Changing a nanobody against a ribonuclease P protein

The nanobody in this exercise covers a surface with two kinds of chemistry. On one side, a lysine-rich loop runs into a helix bearing more lysine and arginine. Beside it, a short helical stretch and the following loop expose proline, leucine, valine and methionine, flanked by acidic residues. The surface belongs to the ribonuclease P protein component from Candidatus Saccharibacteria.

Target sequence: MLERRFRFHGQGGLRWLYRKGRSVSNQHMSLKYSRNASRVHSRFTVVVTKKVYKAAAKRNRIRRRVYEIVRRHWQQIEAPYDIALTVRDPLALVMPPEELSQAVLGLLASARLLKNQQVEGGLK

Starting nanobody: QVQLQESGGGLVQAGGSLRLSCVASGRTSSEDVYVWFRQAPGKERKFVAAIAPGTTHYAESVKGRFTISRDNAKNTVHLQMNSLKPEDTAVYYCHSLGFETDDDYWGKGTQVTVSS

Computed backbone of the complex, before any changes:
Amino acid sequence: MLERRFRFHGQGGLRWLYRKGRSVSNQHMSLKYSRNASRVHSRFTVVVTKKVYKAAAKRNRIRRRVYEIVRRHWQQIEAPYDIALTVRDPLALVMPPEELSQAVLGLLASARLLKNQQVEGGLK
Amino acid sequence: QVQLQESGGGLVQAGGSLRLSCVASGRTSSEDVYVWFRQAPGKERKFVAAIAPGTTHYAESVKGRFTISRDNAKNTVHLQMNSLKPEDTAVYYCHSLGFETDDDYWGKGTQVTVSS
Repeated sequence: MLERRFRFHGQGGLRWLYRKGRSVSNQHMSLKYSRNASRVHSRFTVVVTKKVYKAAAKRNRIRRRVYEIVRRHWQQIEAPYDIALTVRDPLALVMPPEELSQAVLGLLASARLLKNQQVEGGLK
Repeated sequence: QVQLQESGGGLVQAGGSLRLSCVASGRTSSEDVYVWFRQAPGKERKFVAAIAPGTTHYAESVKGRFTISRDNAKNTVHLQMNSLKPEDTAVYYCHSLGFETDDDYWGKGTQVTVSS
């Protein structure tokens, strides 16, 4: 699980990000991001709304799966950015871990948020 | 809270077809997600296909040959398996999550054997 100091706190930052941030998307999820020069570290949040699943347990499992991918690759993610990843696809609950990882990392790469020399595995 | 029972396995020649069924009972929901996994002797369980609200997903090795579907009235999920290959030989397991909990539920499996 990604450390709490690298997650979003408060609604103001998120509202700013949605208003001013750049966006990339794939068939499963979208990514909003903006450089935040006032910080040293990036901040990340995973958004899963009730439109995807009404049951909180299902939404929380998706969040955990995505946060674990982000945690695993944290040193490869550019800083300092505010980043929000919105999952729209119910299949994120059960898709194979490597496919979910490729979907997440693919968006980060499209946003140029991955450090080139540290990108290994299926992003080639 | 959920019980899953697979059926429809058996012995079939390569190129043949089988239809697996998974009946879900207990506390089920229209939001429930069902997954078919398979396990060949001496290997780990592998993802085959999943059905979620409004969408389906398939392992690359079965795309175009297998179709997952759901009958909500009967709380049953089906896996239609066409153009079967010896590589498809495995025990096939039905899997689901609890509708309000983070629990994993598994059926006992059904054997599929594809002879050359």

Numbering is sequential along each chain and follows no antibody scheme. At the start, the binder's CDR2 lies on the hydrophobic patch around target Leu91, CDR3 faces target Lys58 and Arg61, and CDR1 reaches both regions. Each round makes one or more substitutions in the parent, the best design so far, and is judged against it. All structures and effects on binding are computed, from a model's assessment of the predicted interface, and none is measured.

Round 1. L97Y with G98S gives a much worse predicted binder. In the parent, binder Leu97 rests against target Arg61 and Leu93, and the Gly98 backbone hydrogen-bonds to target Lys58. The model cannot place the variant reliably, so there are no new contacts to read. Either substitution could be disturbing this part of CDR3, and neither is kept.

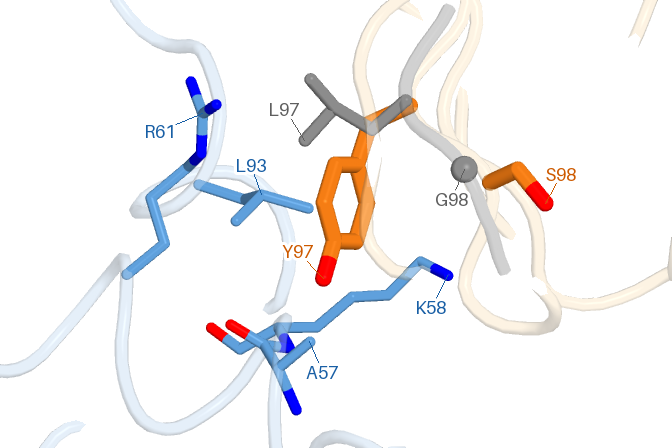
L97Y and G98S laid onto the parent's pose near target Ala57, Lys58, Arg61 and Leu93, with old side chains in gray, new ones in orange and target residues in blue. Dashes in these pictures mark polar contacts in a single prediction; the text goes by what most predictions agree on, which may be fewer bonds.

Round 2. Per the model, T55Y probably lowers affinity sharply. Binder Thr55, in CDR2, sits against target Leu91, and with tyrosine there the complex has no dependable pose. A large aromatic ring may not fit where a small side chain meets the hydrophobic patch.

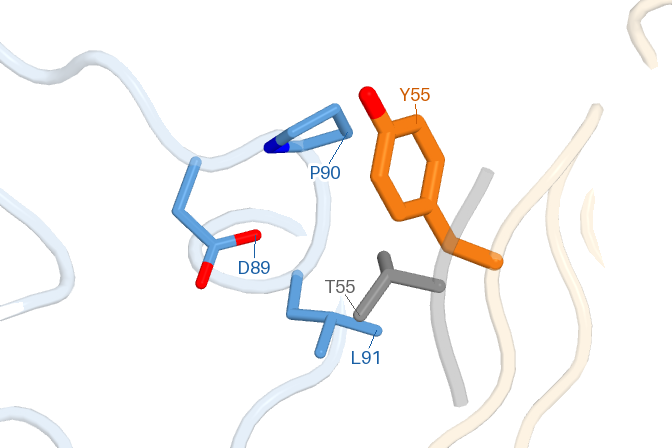
T55Y beside target Asp89, Pro90 and Leu91.

Round 3. The predicted effect of E100Y with D102Y on binding is favorable. In CDR3, Glu100 only grazes target Ala57, whereas Tyr100 lies against target Lys54. Asp102 gives up salt bridges to target Arg61 and Arg64, while Tyr102 contacts target Ala57 and hydrogen-bonds through its backbone to target Lys58. The pose shifts: binder Phe47, Ala50 and Leu97 gain contacts with target Val94, Leu91 and Lys58, respectively, and binder Glu31 leaves target Tyr53 and Lys54. Broader packing seems to outweigh the lost charge pairs, though neither tyrosine can be credited alone. This variant becomes the parent.

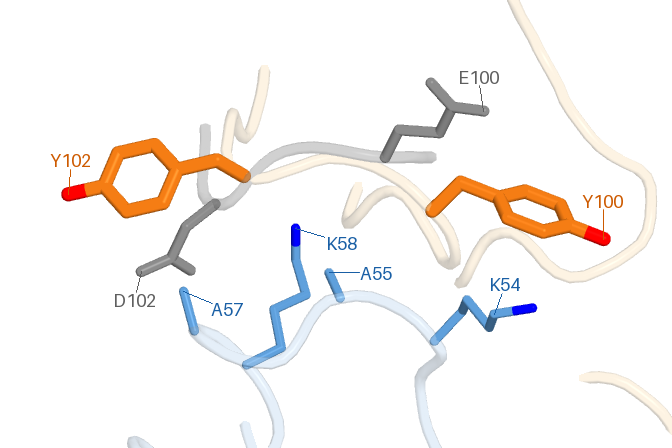
E100Y and D102Y near target Lys54, Ala55, Ala57 and Lys58, with the old binder laid onto the new pose.

Round 4. L97D yields a far weaker binder in the prediction. Binder Leu97 now touches target Lys58, Leu93 and Val94, spanning the basic helix and the hydrophobic patch. The variant's pose is uncertain, but a short, charged aspartate is plausibly a poor replacement for that nonpolar contact.

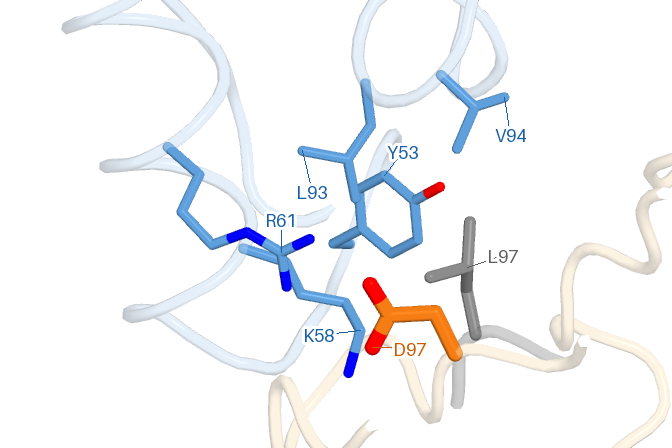
L97D laid onto the parent's pose among target Tyr53, Lys58, Arg61, Leu93 and Val94.

Round 5. According to the model, I51E probably costs a great deal of affinity. Binder Ile51, in CDR2, hardly reaches target Leu91, and the glutamate finds no consistent partner, yet the nanobody adopts a different pose. Direct contacts do not explain the loss. This position usually faces into the nanobody fold, so a charge may unsettle the support for CDR2.

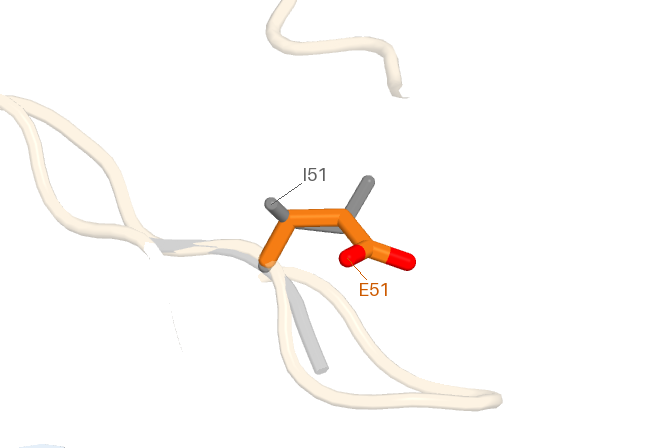
I51E with the old binder laid onto the new pose and no target residue near enough to draw.

Round 6. The computed effect of L97R on binding is strongly unfavorable. No reliable pose replaces the leucine's packing against target Lys58, Leu93 and Val94. Arginine brings positive charge to an already basic surface, but aspartate also fares badly here, so loss of the leucine's hydrophobic fit is the simpler inference.

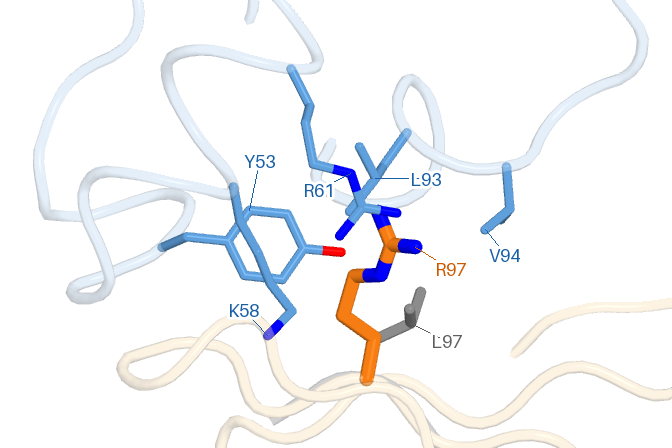
L97R laid onto the parent's pose among target Tyr53, Lys58, Arg61, Leu93 and Val94.

Round 7. G98D makes a much poorer modelled binder. The parent's Gly98 hydrogen-bonds to target Lys58 through its backbone, and the variant cannot be positioned with confidence. An acid near a lysine looks attractive, but this contact depends on main-chain geometry, which aspartate may alter.

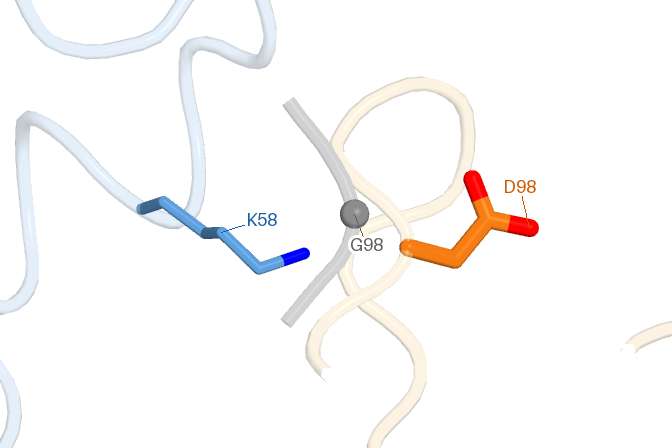
G98D laid onto the parent's pose beside target Lys58.

Round 8. F99E with D104T probably weakens affinity greatly, by the model's estimate. Binder Phe99 lies against target Val52, Tyr53 and Lys54 and forms main-chain hydrogen bonds with target Lys54 and Ala55; glutamate merely brushes target Ala55 and Ala57. Binder Asp104 makes salt bridges to target Lys58 and Arg61, while threonine holds no lasting contact. The pose shifts, returning binder Glu31 to the lysine-rich loop and undoing the packing that Phe47, Ala50 and Leu97 gain in round 3. Two anchors go at once, so their shares of the loss cannot be separated.

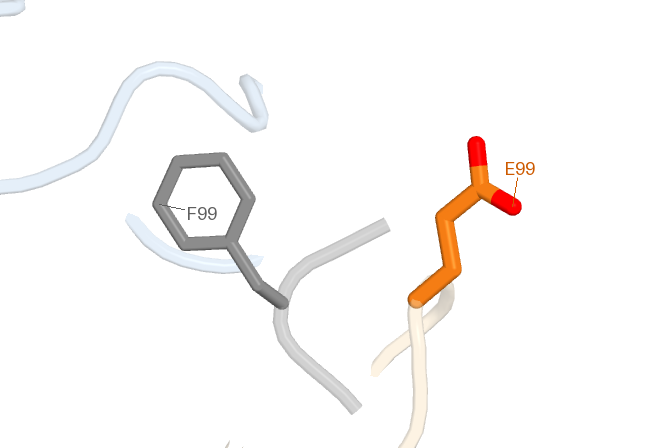
F99E with the old binder laid onto the new pose and no target residue near enough to draw.

Round 9. For F99P with Y100K, the predicted effect is heavily unfavorable. Binder Pro99 only skims target Ala55 and Lys58, and Lys100 trades the tyrosine's packing on target Lys54 for a faint touch on target Ala57. Binder Leu97 and Gly98 also lose their contacts with target Lys58. Proline lacks both the aromatic ring and a backbone NH, and lysine faces like charges, so either could contribute.

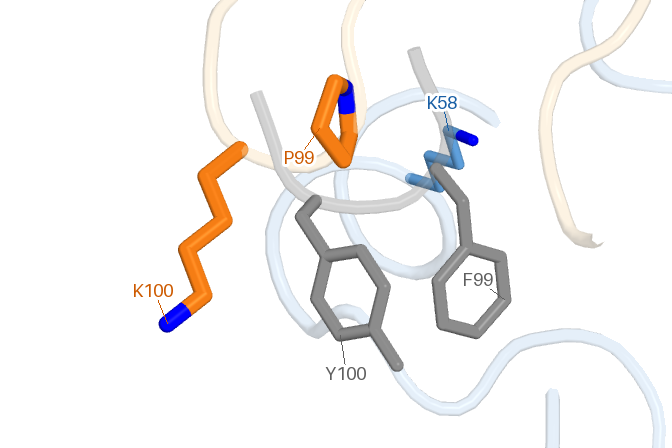
F99P and Y100K near target Lys58, with the old binder laid onto the new pose.

Round 10. D104T alone produces a far worse predicted binder. Threonine cannot reproduce the salt bridges from binder Asp104 to target Lys58 and Arg61, and the model settles on no trustworthy pose. This substitution is thus enough for a large loss, which leaves the cost of F99E in round 8 unknown.

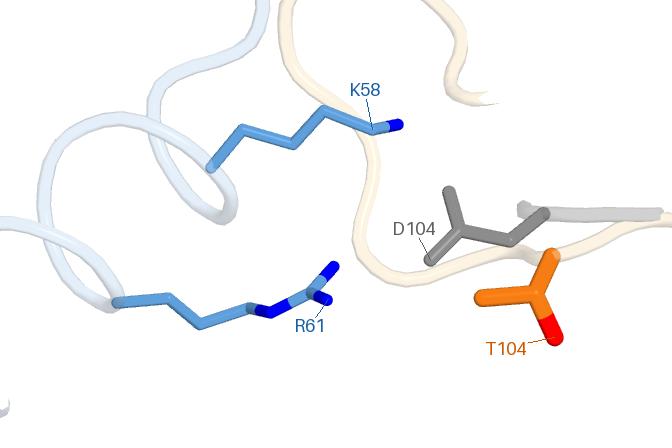
D104T laid onto the parent's pose beside target Lys58 and Arg61.

Round 11. The model suggests that H57E lowers affinity steeply. Binder His57, in CDR2, leans on target Met95 and hydrogen-bonds to target Glu99. The variant has no credible pose, perhaps because it replaces a hydrogen-bond donor with a carboxylate that repels the target's glutamate.

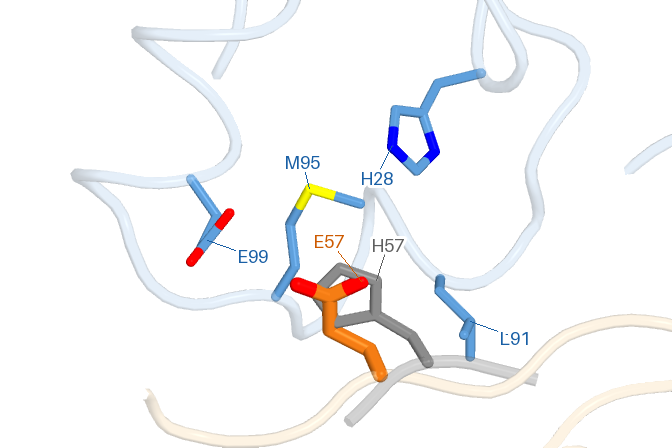
H57E near target His28, Leu91, Met95 and Glu99.

Round 12. The modelled effect of G98H on binding is very unfavorable. The pose becomes uncertain, so the backbone hydrogen bond from binder position 98 to target Lys58 cannot be followed. Like aspartate, histidine may favor a loop shape that presents this backbone poorly.

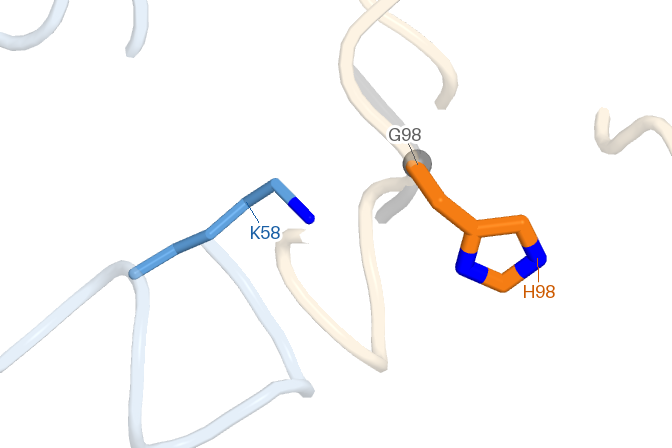
G98H laid onto the parent's pose beside target Lys58.

Round 13. I51L with D104L is expected to give a much worse binder. The parent's Ile51 has only a marginal contact with target Leu91, whereas Asp104 pairs with target Lys58 and Arg61. The variant cannot be placed reliably. Round 10 makes the missing carboxylate the likelier cause, although I51L is not tested alone.

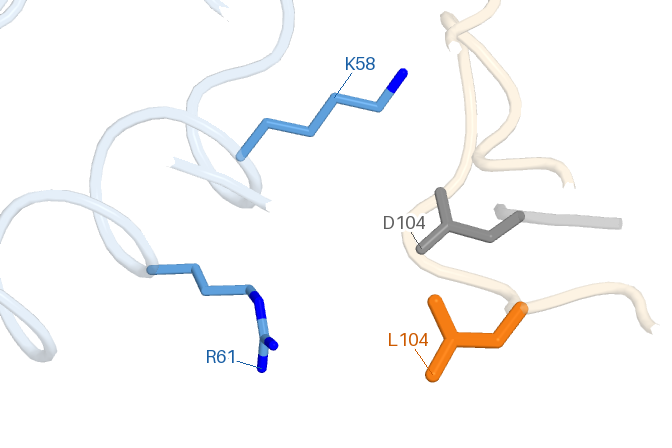
D104L beside target Lys58 and Arg61.

Round 14. Per the model, G98P probably boosts affinity for the target. Binder Pro98 keeps the backbone hydrogen bond to target Lys58, and binder Val33 gains a contact with target Leu91. Position 98 can therefore accept a side chain. Proline's ring may hold the backbone in a shape suited to the lysine, a restraint that serine, aspartate and histidine do not offer. This variant becomes the parent.

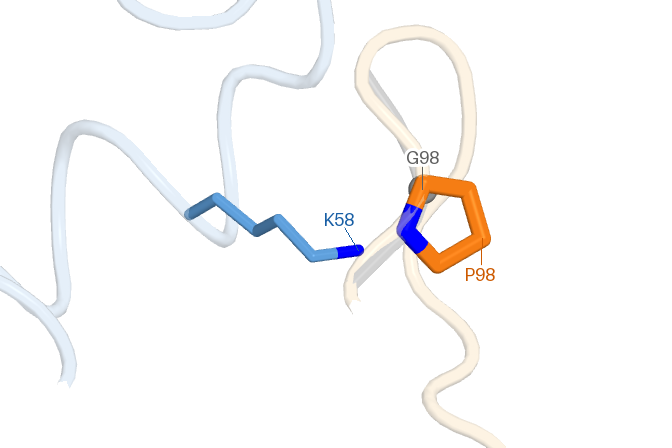
G98P beside target Lys58.

Round 15. In the new parent, the predicted effect of L97D is again strongly unfavorable. This time the contacts can be read: binder Asp97 still touches target Lys58 and Leu93 and forms a salt bridge with that lysine, but loses target Val94. Meanwhile, binder Asp104 loses its bridges to target Lys58 and Arg61. The new charge pair appears to come at the expense of existing ones, as well as of hydrophobic fit.

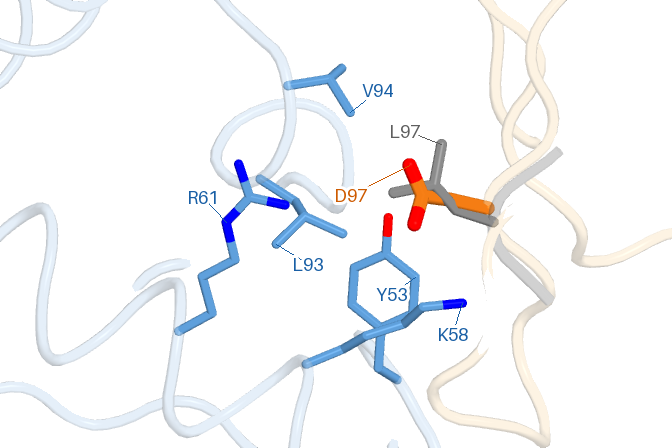
L97D among target Tyr53, Lys58, Arg61, Leu93 and Val94.

Round 16. E31R brings essentially no change in predicted binding. Binder Glu31, in CDR1, has no stable target contact in this parent, and arginine reaches the backbone of target Lys51 with a hydrogen bond. A bond at the rim may be worth little when water competes for it. The parent keeps Glu31.

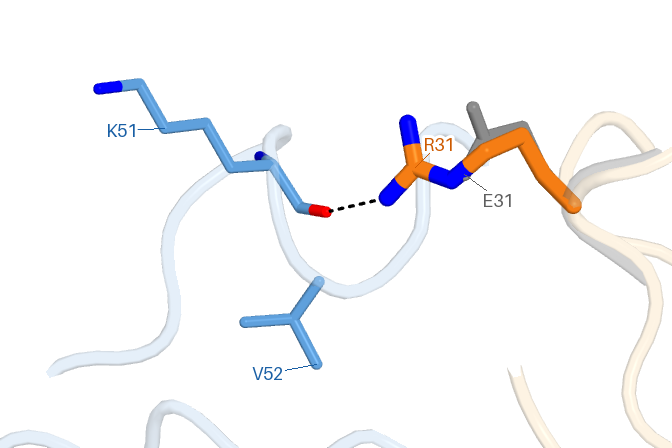
E31R near target Lys51 and Val52.

Round 17. T55S with L97D probably reduces affinity severely, according to the model. Binder Ser55 retains the contact with target Leu91, adds target Pro90 and hydrogen-bonds to target Asp89. Binder Asp97, however, exchanges the leucine's packing for a salt bridge to target Lys58, and Asp104 again loses its bridges. L97D is damaging by itself, so the value of serine remains open.

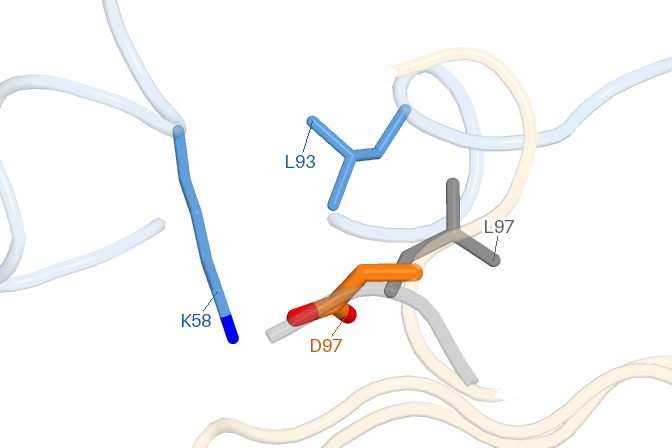
L97D near target Lys58 and Leu93, with the old binder laid onto the new pose.

Round 18. The computed effect of Y58T with Y100F is about neutral. Binder Tyr58, in CDR2, scarcely meets target Glu99, so little contact is lost when threonine falls short. Binder Phe100 rests on target Lys54 as tyrosine does, suggesting that the hydroxyl is dispensable. Neither substitution is carried forward.

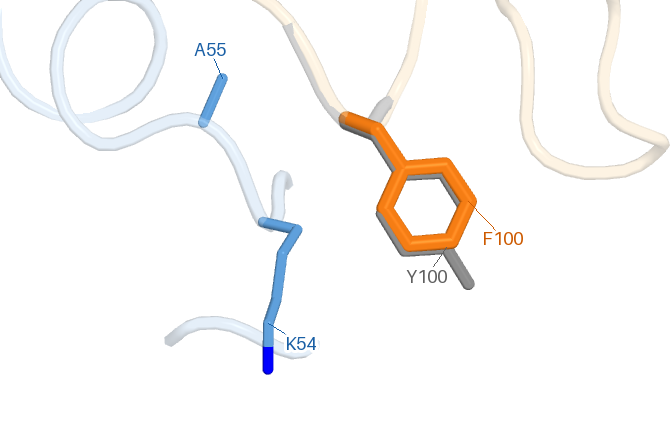
Y100F beside target Lys54 and Ala55.

Round 19. V33L results in a far worse predicted binder. Binder Val33, in CDR1, nestles against target Tyr53, Pro90 and Leu91, while leucine meets target Leu91 and Val94. Binder Ala50 and Ala52 lose target Leu91, and binder His57 loses target Met95. The longer side chain may prop CDR2 away from the hydrophobic patch, and the parent stands.

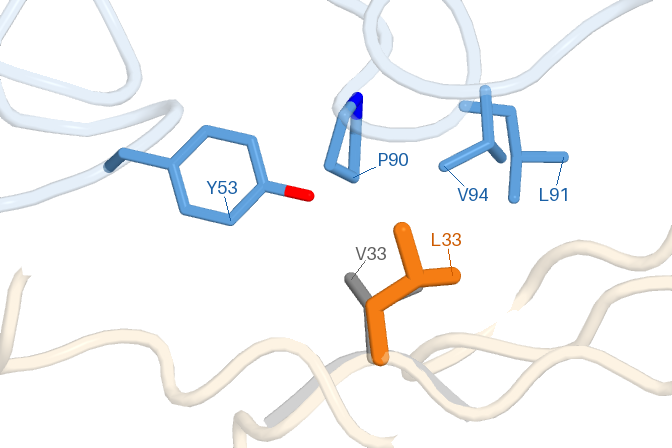
V33L among target Tyr53, Pro90, Leu91 and Val94.

The best design overall is the parent from round 14. It carries G98P, E100Y and D102Y, has a confidently modelled interface, and is predicted to bind better than the starting nanobody.

Final nanobody: QVQLQESGGGLVQAGGSLRLSCVASGRTSSEDVYVWFRQAPGKERKFVAAIAPGTTHYAESVKGRFTISRDNAKNTVHLQMNSLKPEDTAVYYCHSLPFYTYDDYWGKGTQVTVSS

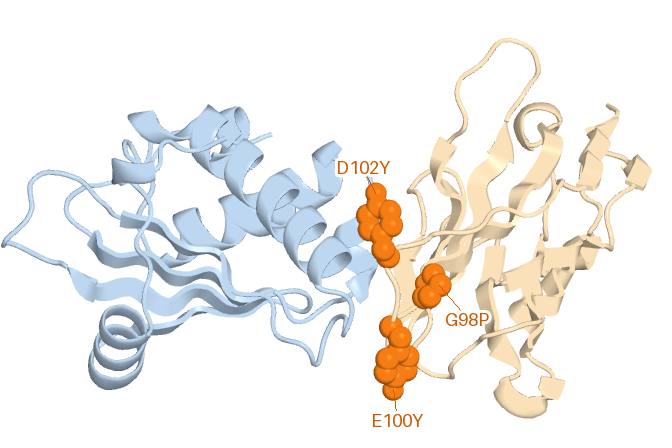
The final complex, with the target in pale blue, the binder in pale orange and the G98P, E100Y and D102Y side chains as orange spheres.

On the basic side of this target, the predictions favor a CDR3 that surrounds target Lys58 with backbone hydrogen bonds, here from binder Pro98, Thr101, Tyr102 and Asp103. They prefer proline to glycine at binder position 98, and aspartate at 104 to pair with target Lys58 and Arg61. Binder Phe99 lies along the lysine-rich loop, and tyrosines at 100 and 102 are favored as a pair over the original acids, with phenylalanine apparently acceptable at 100.

On the hydrophobic side, the predictions favor a close fit from modest side chains: valine at binder position 33, a small residue such as threonine at 55, and leucine at 97 to link the two regions. Binder Val35, Phe47, Ala50 and Ala52 complete this packing, though they are never varied. His57 supplies a partner for target Glu99, and Ile51 seems to matter indirectly, while binder positions 31 and 58 tolerate the changes tried.

The predictions argue against extra bulk at binder positions 33 and 55, either charge at 97, glutamate at 51 or 57, aspartate or histidine at 98, and removal of the acid at 104. Although much of this surface is positively charged, every variant that introduces an acid is predicted to bind worse, so the favored approach keeps the well-placed Asp104 and protects the packing around it.